Designing a minibinder against a NERD domain-containing protein from Bacteroidota

This site asks a binder to cover greasy side chains while accommodating the charged ones around them. Valine, leucine, isoleucine and tryptophan lie among lysines, arginines and a glutamate, mostly on helices, and any polar group buried along with them needs a partner to replace the water it loses.

The target, a NERD domain-containing protein from Bacteroidota, possibly a single domain of it, has this sequence: MTFQEKNLQFDFDKNHWTYLLKFDGARDYKNASANLQNTKGVDISGILNKNSLVLMEVKDYRGHRIKNKPKFTDGQEALWLTTAHKFKDTISVIVGAARNSTHEKETFQSYLEFLKNEGRELVFILWLEQDTPLAKKNRKVKSDRQEYVLQQKLKRSLKWLTTKVKIIDKSTNLFSKSLSVTYI

The starting design is a helical minibinder of 65 residues: SDKELTDILEKAAKSGKSSRLVRAGLAFYADSSISFSRLFKIMYRVAKEETDDEDLIDFLKSIVS

The two are predicted to dock like this:
């Protein structure tokens, strides 16, 4: 199954992934978003190996480093904060839609089963594509520090629900056996 | 009932893991007719009274406000 997000193509192996949804395009998400101006959702959702609910937000900042620099500082536009809000809002939509869904009911009921069950995993993924840091010493050190701070703040803000919060890209793809990602 | 949910959530809160409180609330929601609004109001009250998890409390507050 293939999804396109930004300039990335995600190819999921259906032998491993079930209930795949382009979450921000789902009718039940769109209905919630239309009624609540601040409701946000992740880009992609799915169940991996009947064990893990994976919620994925995709950010492609390649070729836009300067434009996106403010998102790596503290403030209302900080990437960790806006991403945490999207994950939290996604949880709220799943819970509401599992009971009241008319279009994707089986999918949202399956997602709720994974949210309520301690024996199932909940995995938040920030898929973050960035340009390779320049060779200048201070830019590499600054980039490494920014990513570390992003990871720690995002994990802390979501630990009340799960510790499985990861920031990955094409080169660090945790799902490489069942998910192929290409630049487009 | 509200009392039954409250008792379940308070027991879960004693574990010291906020995730157990949240999952217990969602399990009750799945198996009952409690409304979304009433579920989260009770979860917020119990989290505020029985935990010190500011991130959970802030999330629940944002839903019930």
């Amino acid at each position: 199954m293939t999804f396109q997000e930004k300039n990335l193509q995600f190819d999921f192996d259906k032998n491993h992934w079930t209930y795949l949804l382009k979450f921000d395009g789902a009718r039940d998400y769109k209905n919630a978003s239309a009624n609540l101006q601040n409701t946000k959702g992740v880009d992609i959702s799915g169940i991996l190996n009947k064990n893990s609910l994976v919620l994925m937000e995709v950010k492609d900042y390649r070729g836009h480093r300067i434009k996106n620099k403010p998102k790596f500082t503290d403030g209302q536009e900080a990437l960790w904060l806006t991403t945490a809000h999207k994950f939290k809002d996604t949880i709220s939509v799943i819970v509401g839609a599992a009971r009241n869904s008319t279009h994707e009911k089986e999918t949202f009921q399956s997602y709720l089963e994974f949210l309520k069950n301690e024996g199932r995993e909940l995995v938040f993924i920030l898929w973050l594509e960035q340009d390779t840091p320049l060779a200048k010493k201070n830019r590499k050190v600054k980039s490494d520090r920014q990513e570390y701070v992003l990871q720690q703040k995002l994990k802390r803000s979501l630990k009340w629900l799960t510790t499985k919060v990861k920031i990955i890209d094409k080169s660090t793809n945790l799902f490489s056996k069942s998910l192929s990602v290409t630049y487009i | 009932s509200d009392k039954e949910l409250t008792d379940i959530l308070e027991k879960a809160a004693k574990s010291g893991k906020s995730s157990r409180l949240v999952r217990a609330g969602l399990a009750f929601y799945a198996d009952s007719s409690i409304s979304f609004s009433r579920l989260f109001k009770i979860m917020y009250r119990v989290a505020k009274e029985e935990t010190d998890d500011e991130d959970l409390i802030d999330f629940l507050k944002s839903i019930v406000s």

All structures and binding effects described here come from computation, not from measurement.

The binder's second helix initially runs from the target's Trp160 and Leu161, past Glu118 and Lys116, to Val95 and Arg99. The following binder loop hydrogen-bonds to Arg99 through its backbone, the third helix covers target Ser92, Val95 and Gly96, and the fourth meets Lys88 and Trp160. Each candidate is made from the working design, the best so far, and compared with it. Substitutions are always in the binder, and residues numbered above 65 are always the target's.

The first candidate, Ser19→Glu/Phe59→Met, comes out far behind in the prediction. In the starting design, Ser19 makes a backbone-to-backbone hydrogen bond with target Trp160 and rests on Leu161, while Phe59 lies against Lys88 and Trp160. The candidate cannot be placed reliably on the target, so its contacts are unknown. Either a charge beside Leu161 or the loss of an aromatic ring could be responsible.

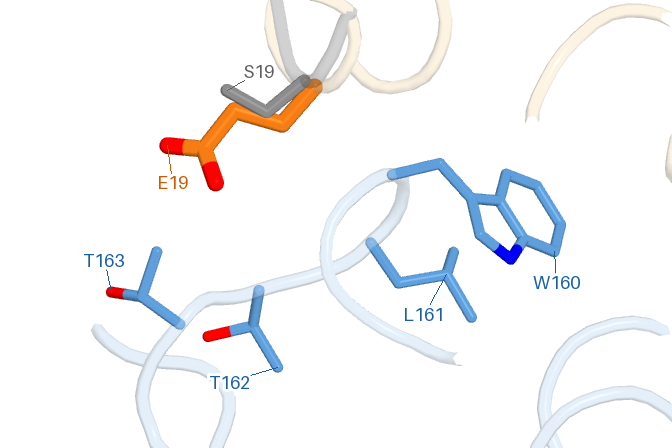
Ser19→Glu near target Trp160, Leu161, Thr162 and Thr163, with the old side chain gray, the new one orange and the target's residues blue. Only one of the repeated predictions is pictured each time, with dashes for its possible hydrogen bonds; the description keeps to bonds found in a majority of the models.

With Leu60→Ala, predicted affinity is much lower. Leu60, in the fourth helix, has no lasting contact with the target, yet shortening it leaves the binding mode uncertain. The contacts do not explain this; the leucine may support the binder's own core.

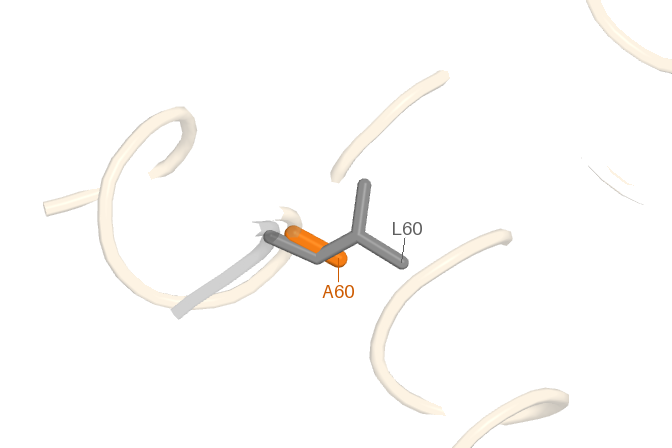
Leu60→Ala laid onto the working design's pose, with no target residue close enough to draw.

Phe36→Tyr/Asp55→Gln/Phe59→Val greatly weakens the modelled interaction. Phe36 covers target Ser92, Val95 and Gly96, while Asp55 only grazes Arg156, Ser157 and Trp160. No dependable complex emerges. A hydroxyl added at a largely nonpolar contact and a much smaller residue at 59 are both plausible costs, but the three effects cannot be separated.

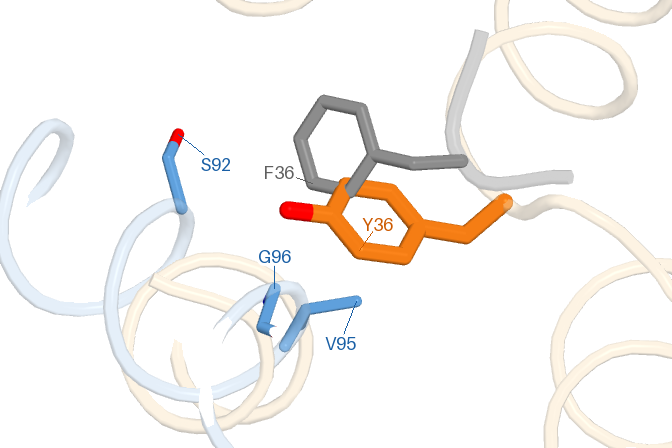
Phe36→Tyr laid onto the working design's pose, with target Ser92, Val95 and Gly96.

For Phe59→Leu alone, predicted binding is sharply reduced. Leucine keeps the position hydrophobic, but the arrangement that held the phenyl ring against target Lys88 and Trp160 is no longer predicted with confidence. Hydrophobicity alone is apparently insufficient, and the ring's flat shape and reach probably matter.

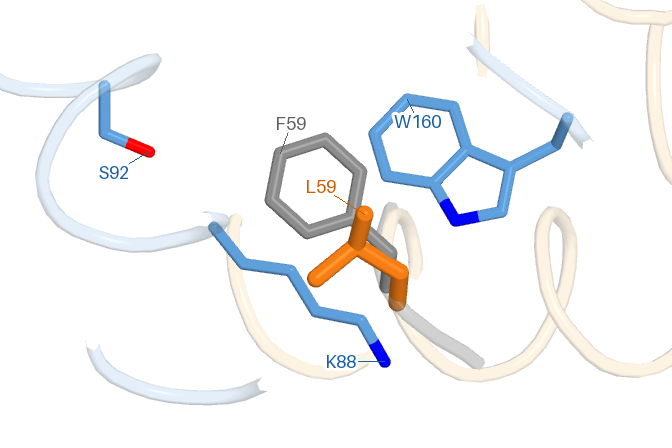
Phe59→Leu laid onto the working design's pose, with target Lys88, Ser92 and Trp160.

Ser37→Asp comes out far ahead in the prediction and becomes the working design. Neither serine nor aspartate touches the target consistently, so direct contacts offer no explanation. Position 37 lies near the start of the third helix, where a negative charge can stabilize a helix, and aspartate might also complement this lysine- and arginine-rich site from a distance. Both ideas are inferences.

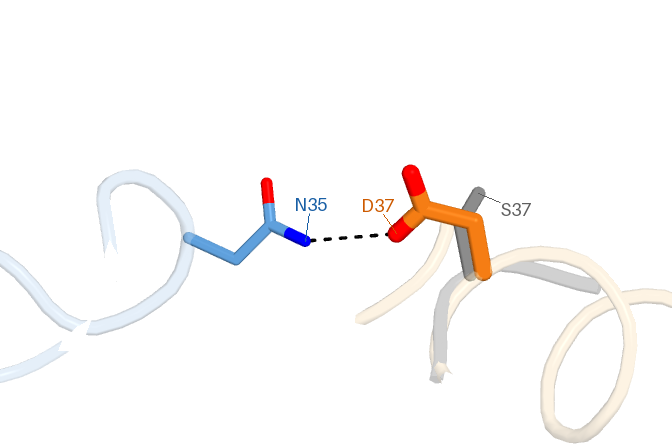
Ser37→Asp with the target's Asn35.

Predicted affinity is lower for Arg20→Ser/Leu56→Phe. Arg20 lies against target Glu118 and forms a salt bridge with it, whereas serine hardly reaches that residue. Phe56 sits on Trp160 as the leucine does. The lost charge pair is the visible difference, although the extra bulk at 56 may contribute.

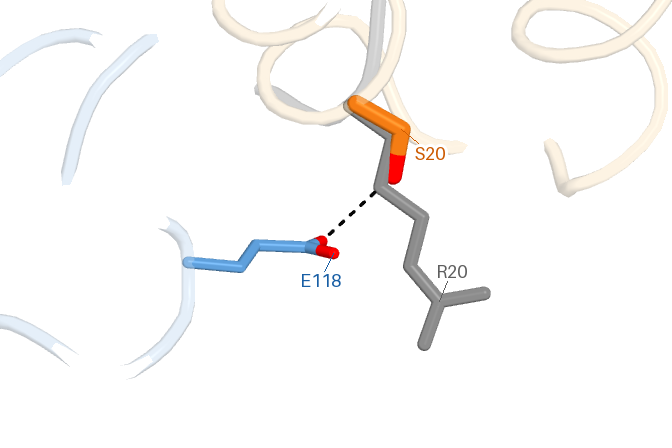
Arg20→Ser with target Glu118.

The modelled interaction gets much weaker with Ser18→Ala/Asp37→Arg/Phe59→Lys. In the working design, Ser18 and Phe59 both touch target Trp160, and Asp37 makes no regular contact. The candidate has no trustworthy docked position. It reverses the charge at 37 and brings a lysine toward target Lys88, either of which could be costly on a positive surface.

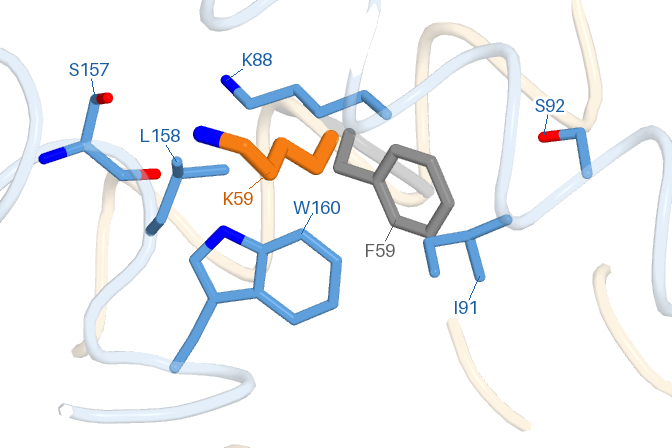
Phe59→Lys laid onto the working design's pose, with target Lys88, Ile91, Ser92 and Trp160 among the residues drawn.

Ser18→Asp/Phe59→Tyr leaves predicted binding greatly reduced. Both original residues contact target Trp160, and the new pair yields no well-defined complex. Tyrosine preserves the ring but adds a hydroxyl that may lack room or a partner, while aspartate puts a charge beside the indole. Neither can be singled out.

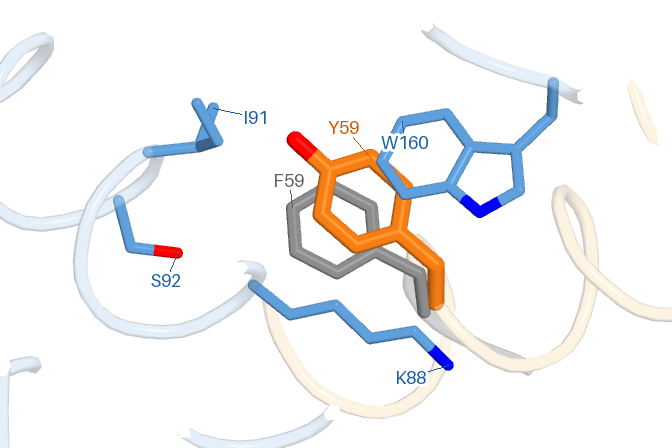
Phe59→Tyr laid onto the working design's pose, with target Lys88, Ile91, Ser92 and Trp160.

The pair Ala27→Gln/Ile34→Ala falls far behind in the prediction. Ala27 touches target Lys116, and the backbone of Ile34 hydrogen-bonds to Arg99; where their replacements sit is unresolved. Alanine could make the same backbone bond, so any cost at 34 may come from losing a side chain that steadies the loop. The glutamine's share is unknown.

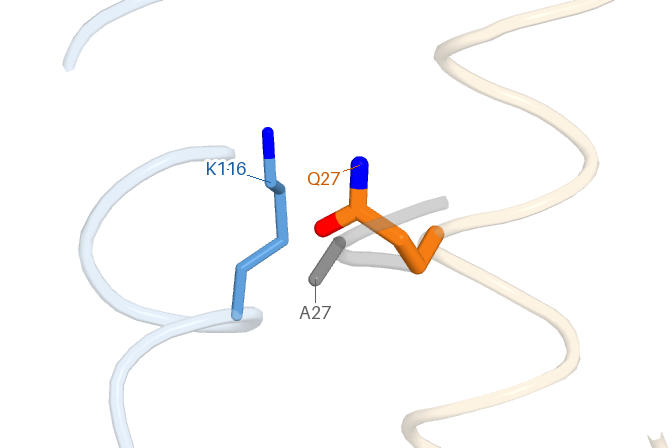
Ala27→Gln with target Lys116.

Ile63→Val gives a much lower predicted affinity. Ile63 only brushes target Ser92, but removing a single carbon makes the docking unreliable. So light a contact hardly accounts for the result, and packing within the binder may be involved.

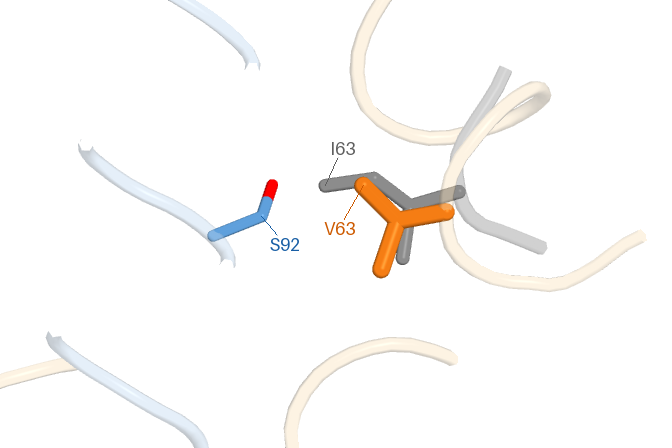
Ile63→Val with target Ser92.

With Ser35→Tyr, the modelled interaction is far weaker. Ser35 sits in the loop just before the third helix, making glancing contact with target Arg99, and the tyrosine version finds no convincing placement. Serine often caps the start of a helix, so a large ring here may disturb the loop that presents its backbone to Arg99.

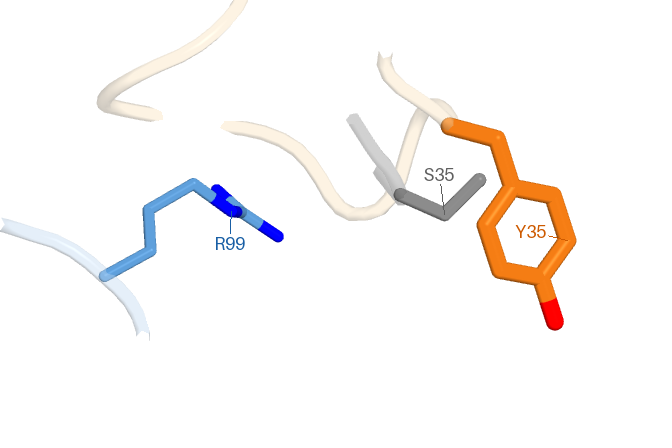
Ser35→Tyr with target Arg99.

Predicted binding is strongly reduced by Leu56→Trp. The leucine fits against target Trp160, whereas the tryptophan leaves the complex poorly defined. Together with the earlier candidate containing Phe56, this suggests that added bulk is hard to accommodate on this side of the indole.

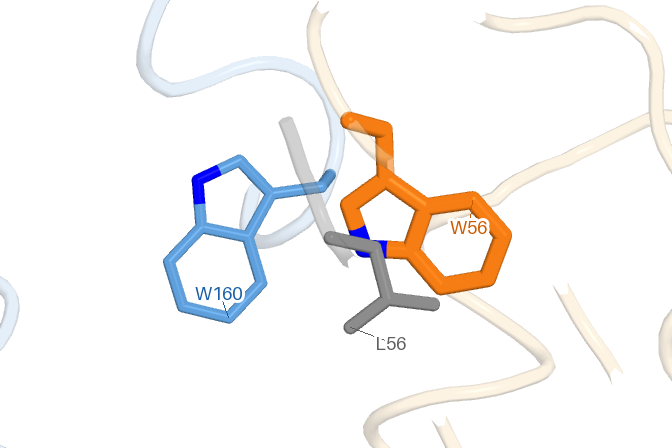
Leu56→Trp with target Trp160.

Val22→Phe/Ala27→Lys comes out ahead in the prediction, and both substitutions join Asp37 in the working design. Val22 touches only target Trp160, but Phe22 also reaches Ile91 and Leu161, bridging three hydrophobic side chains. Lys27 lies against Lys116 as the alanine does, presumably through its nonpolar stem. The wider reach of Phe22 is an attractive explanation, though this pair does not isolate it.

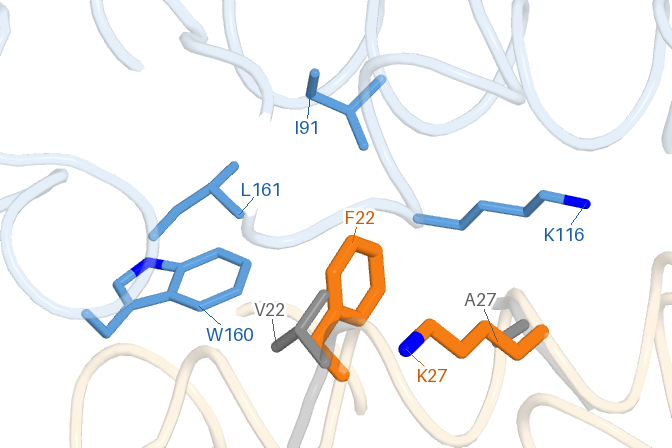
Val22→Phe/Ala27→Lys with target Ile91, Lys116, Trp160 and Leu161.

Predicted affinity drops steeply with Phe22→Leu. The ring spanning target Ile91, Trp160 and Leu161 is gone, and no reliable binding mode remains. This single substitution shows that the working design depends on Phe22, probably because a shorter, branched side chain cannot fill the same space.

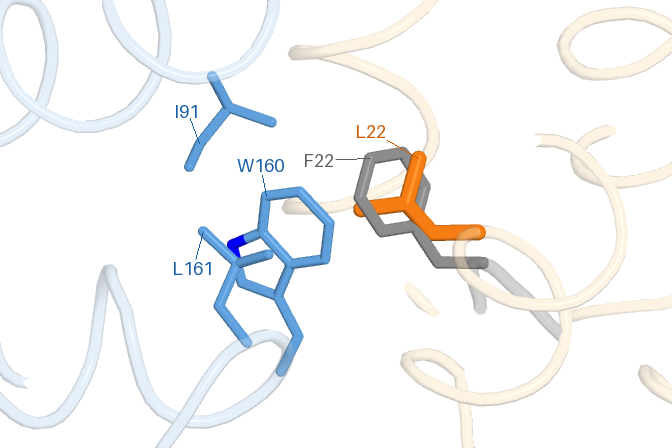
Phe22→Leu with target Ile91, Trp160 and Leu161.

Phe22→Met/Tyr29→Phe/Ile63→Val makes the modelled interaction much weaker. Met22 keeps target Trp160 but loses Ile91 and Leu161. Phe29 retains the packing on Val95, Arg99 and Leu112 and the backbone bond to Arg99, but lacks the tyrosine's hydrogen bond to the Val95 backbone. Val63 only skims Ser92, which Ile63 packs against in the working design. Binder Ser19 also loses contact with Leu161, and binder Arg23 its hydrogen bond to that residue's backbone. The cost may be spread across all three substitutions.

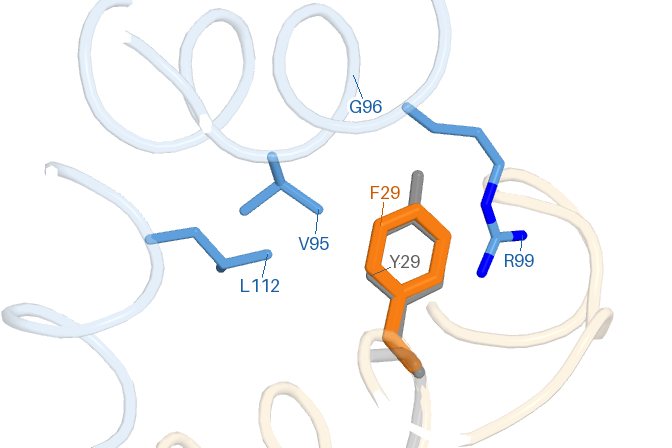
Tyr29→Phe with target Val95, Gly96, Arg99 and Leu112.

For Leu26→Tyr/Lys27→Arg/Phe36→Tyr, predicted binding is heavily reduced. Leu26 nestles among target Val95, Leu112, Leu115 and Lys116, Lys27 meets Lys116, and Phe36 covers Val95 and Gly96. The candidate's position on the target is uncertain. Two larger, hydroxyl-bearing side chains may crowd the nonpolar patch around Val95, but no individual effect is established.

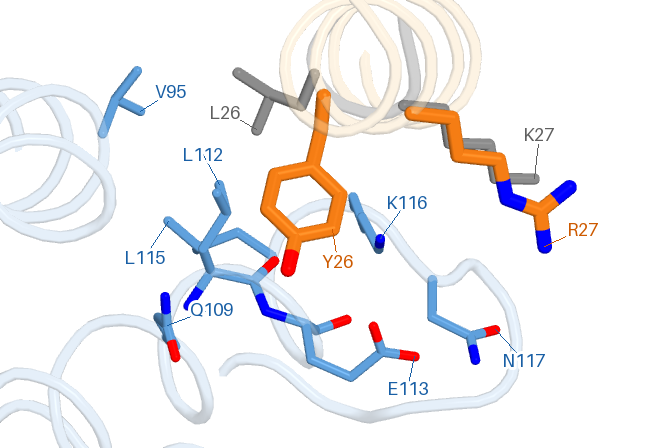
Leu26→Tyr/Lys27→Arg laid onto the working design's pose, with target Val95, Leu112, Leu115 and Lys116 among the residues drawn.

Lys11→Glu/Ser19→Gln/Leu21→Phe has higher predicted affinity, and all three substitutions are carried forward. Gln19 keeps the serine's backbone bond to target Trp160 and its contact with Leu161, and adds a hydrogen bond to the Leu161 backbone. Binder Arg23 gains contact with Asn117 while giving up hydrogen bonds to the backbones of Leu115 and Leu161. Positions 11 and 21 make no persistent target contact before or after. Glutamine's longer polar arm may help, but so may changes in the binder's charge or internal packing.

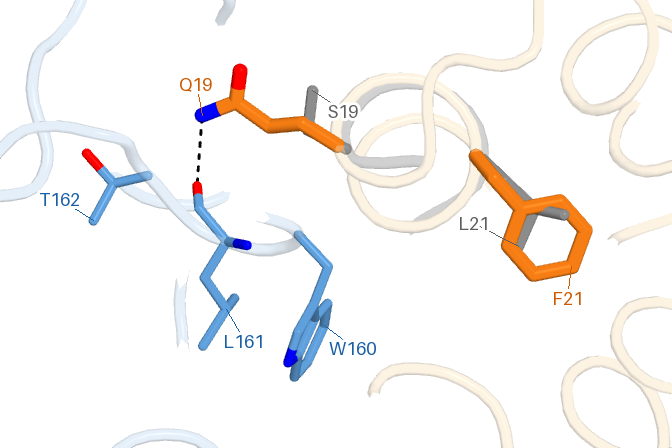
Ser19→Gln/Leu21→Phe with target Trp160, Leu161 and Thr162.

Tyr29→Phe/Ser33→Pro/Leu56→Trp ends up far behind in the prediction. Phe29 again keeps its packing but loses the hydrogen bond to the target's Val95 backbone, and Pro33, like the serine, scarcely meets Arg99. Trp56 does contact Trp160, but binder Ser18 and Phe22 no longer do, and Gln19 stops packing against Leu161. The large indole may displace its neighbours, consistent with Leu56→Trp alone, although the other substitutions could add to the loss.

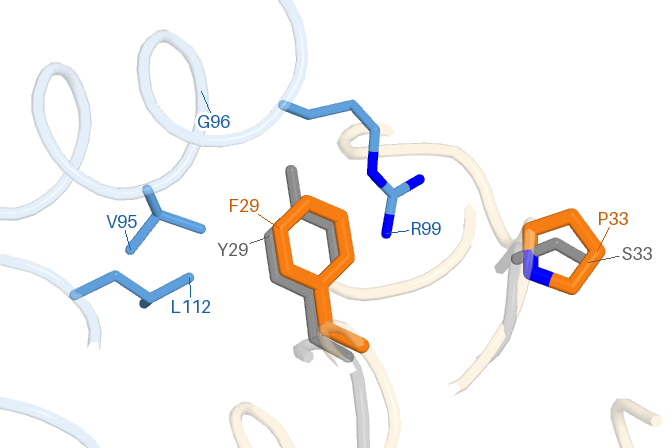
Tyr29→Phe/Ser33→Pro with target Val95, Gly96, Arg99 and Leu112.

The best design overall carries Lys11→Glu/Ser19→Gln/Leu21→Phe/Val22→Phe/Ala27→Lys/Ser37→Asp. It is far ahead of the start in predicted binding, and its interface is modelled with confidence.

Its sequence is: SDKELTDILEEAAKSGKSQRFFRAGLKFYADSSISFDRLFKIMYRVAKEETDDEDLIDFLKSIVS

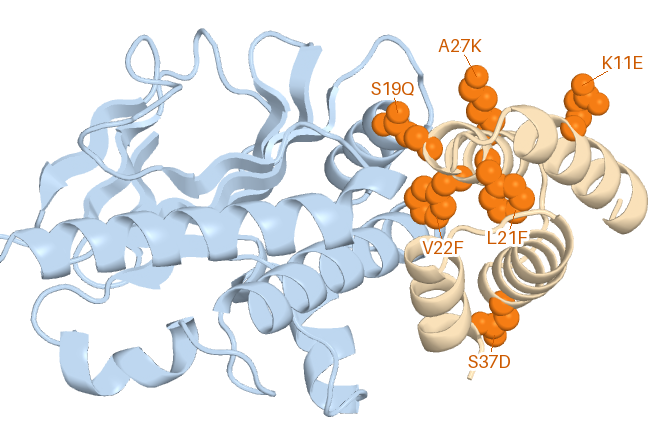
The whole final complex, with the target pale blue, the binder pale orange and the side chains that differ from the start as orange spheres.

The predictions favor a binder that fits closely around two hydrophobic patches. At target Ile91, Trp160 and Leu161, they favor phenylalanine at binder positions 22 and 59, where leucine is a poor replacement, with a modestly sized Leu56 and a small Ser18 alongside. Gln19 supplies hydrogen bonds to the target backbone there. Around target Val95, the favored design keeps nonpolar Leu26, Phe36 and Phe40, plus Tyr29 with its additional hydrogen bond, although none of these is tested alone.

At the polar rim, the predictions favor a loop whose backbone meets target Arg99, with serine at 35, and more tentatively Arg20 near Glu118. Binder Arg23, Lys27 and Ala30 lie along target Lys116. Residues with little or no target contact matter too, with Asp37, Leu60 and Ile63 each preferred in a direct comparison. The changes to avoid in these models are shrinking those two aliphatic residues, replacing the rings at 22 and 59, and adding large aromatics at 35 or 56, with further caution about tyrosine at 26 or 36.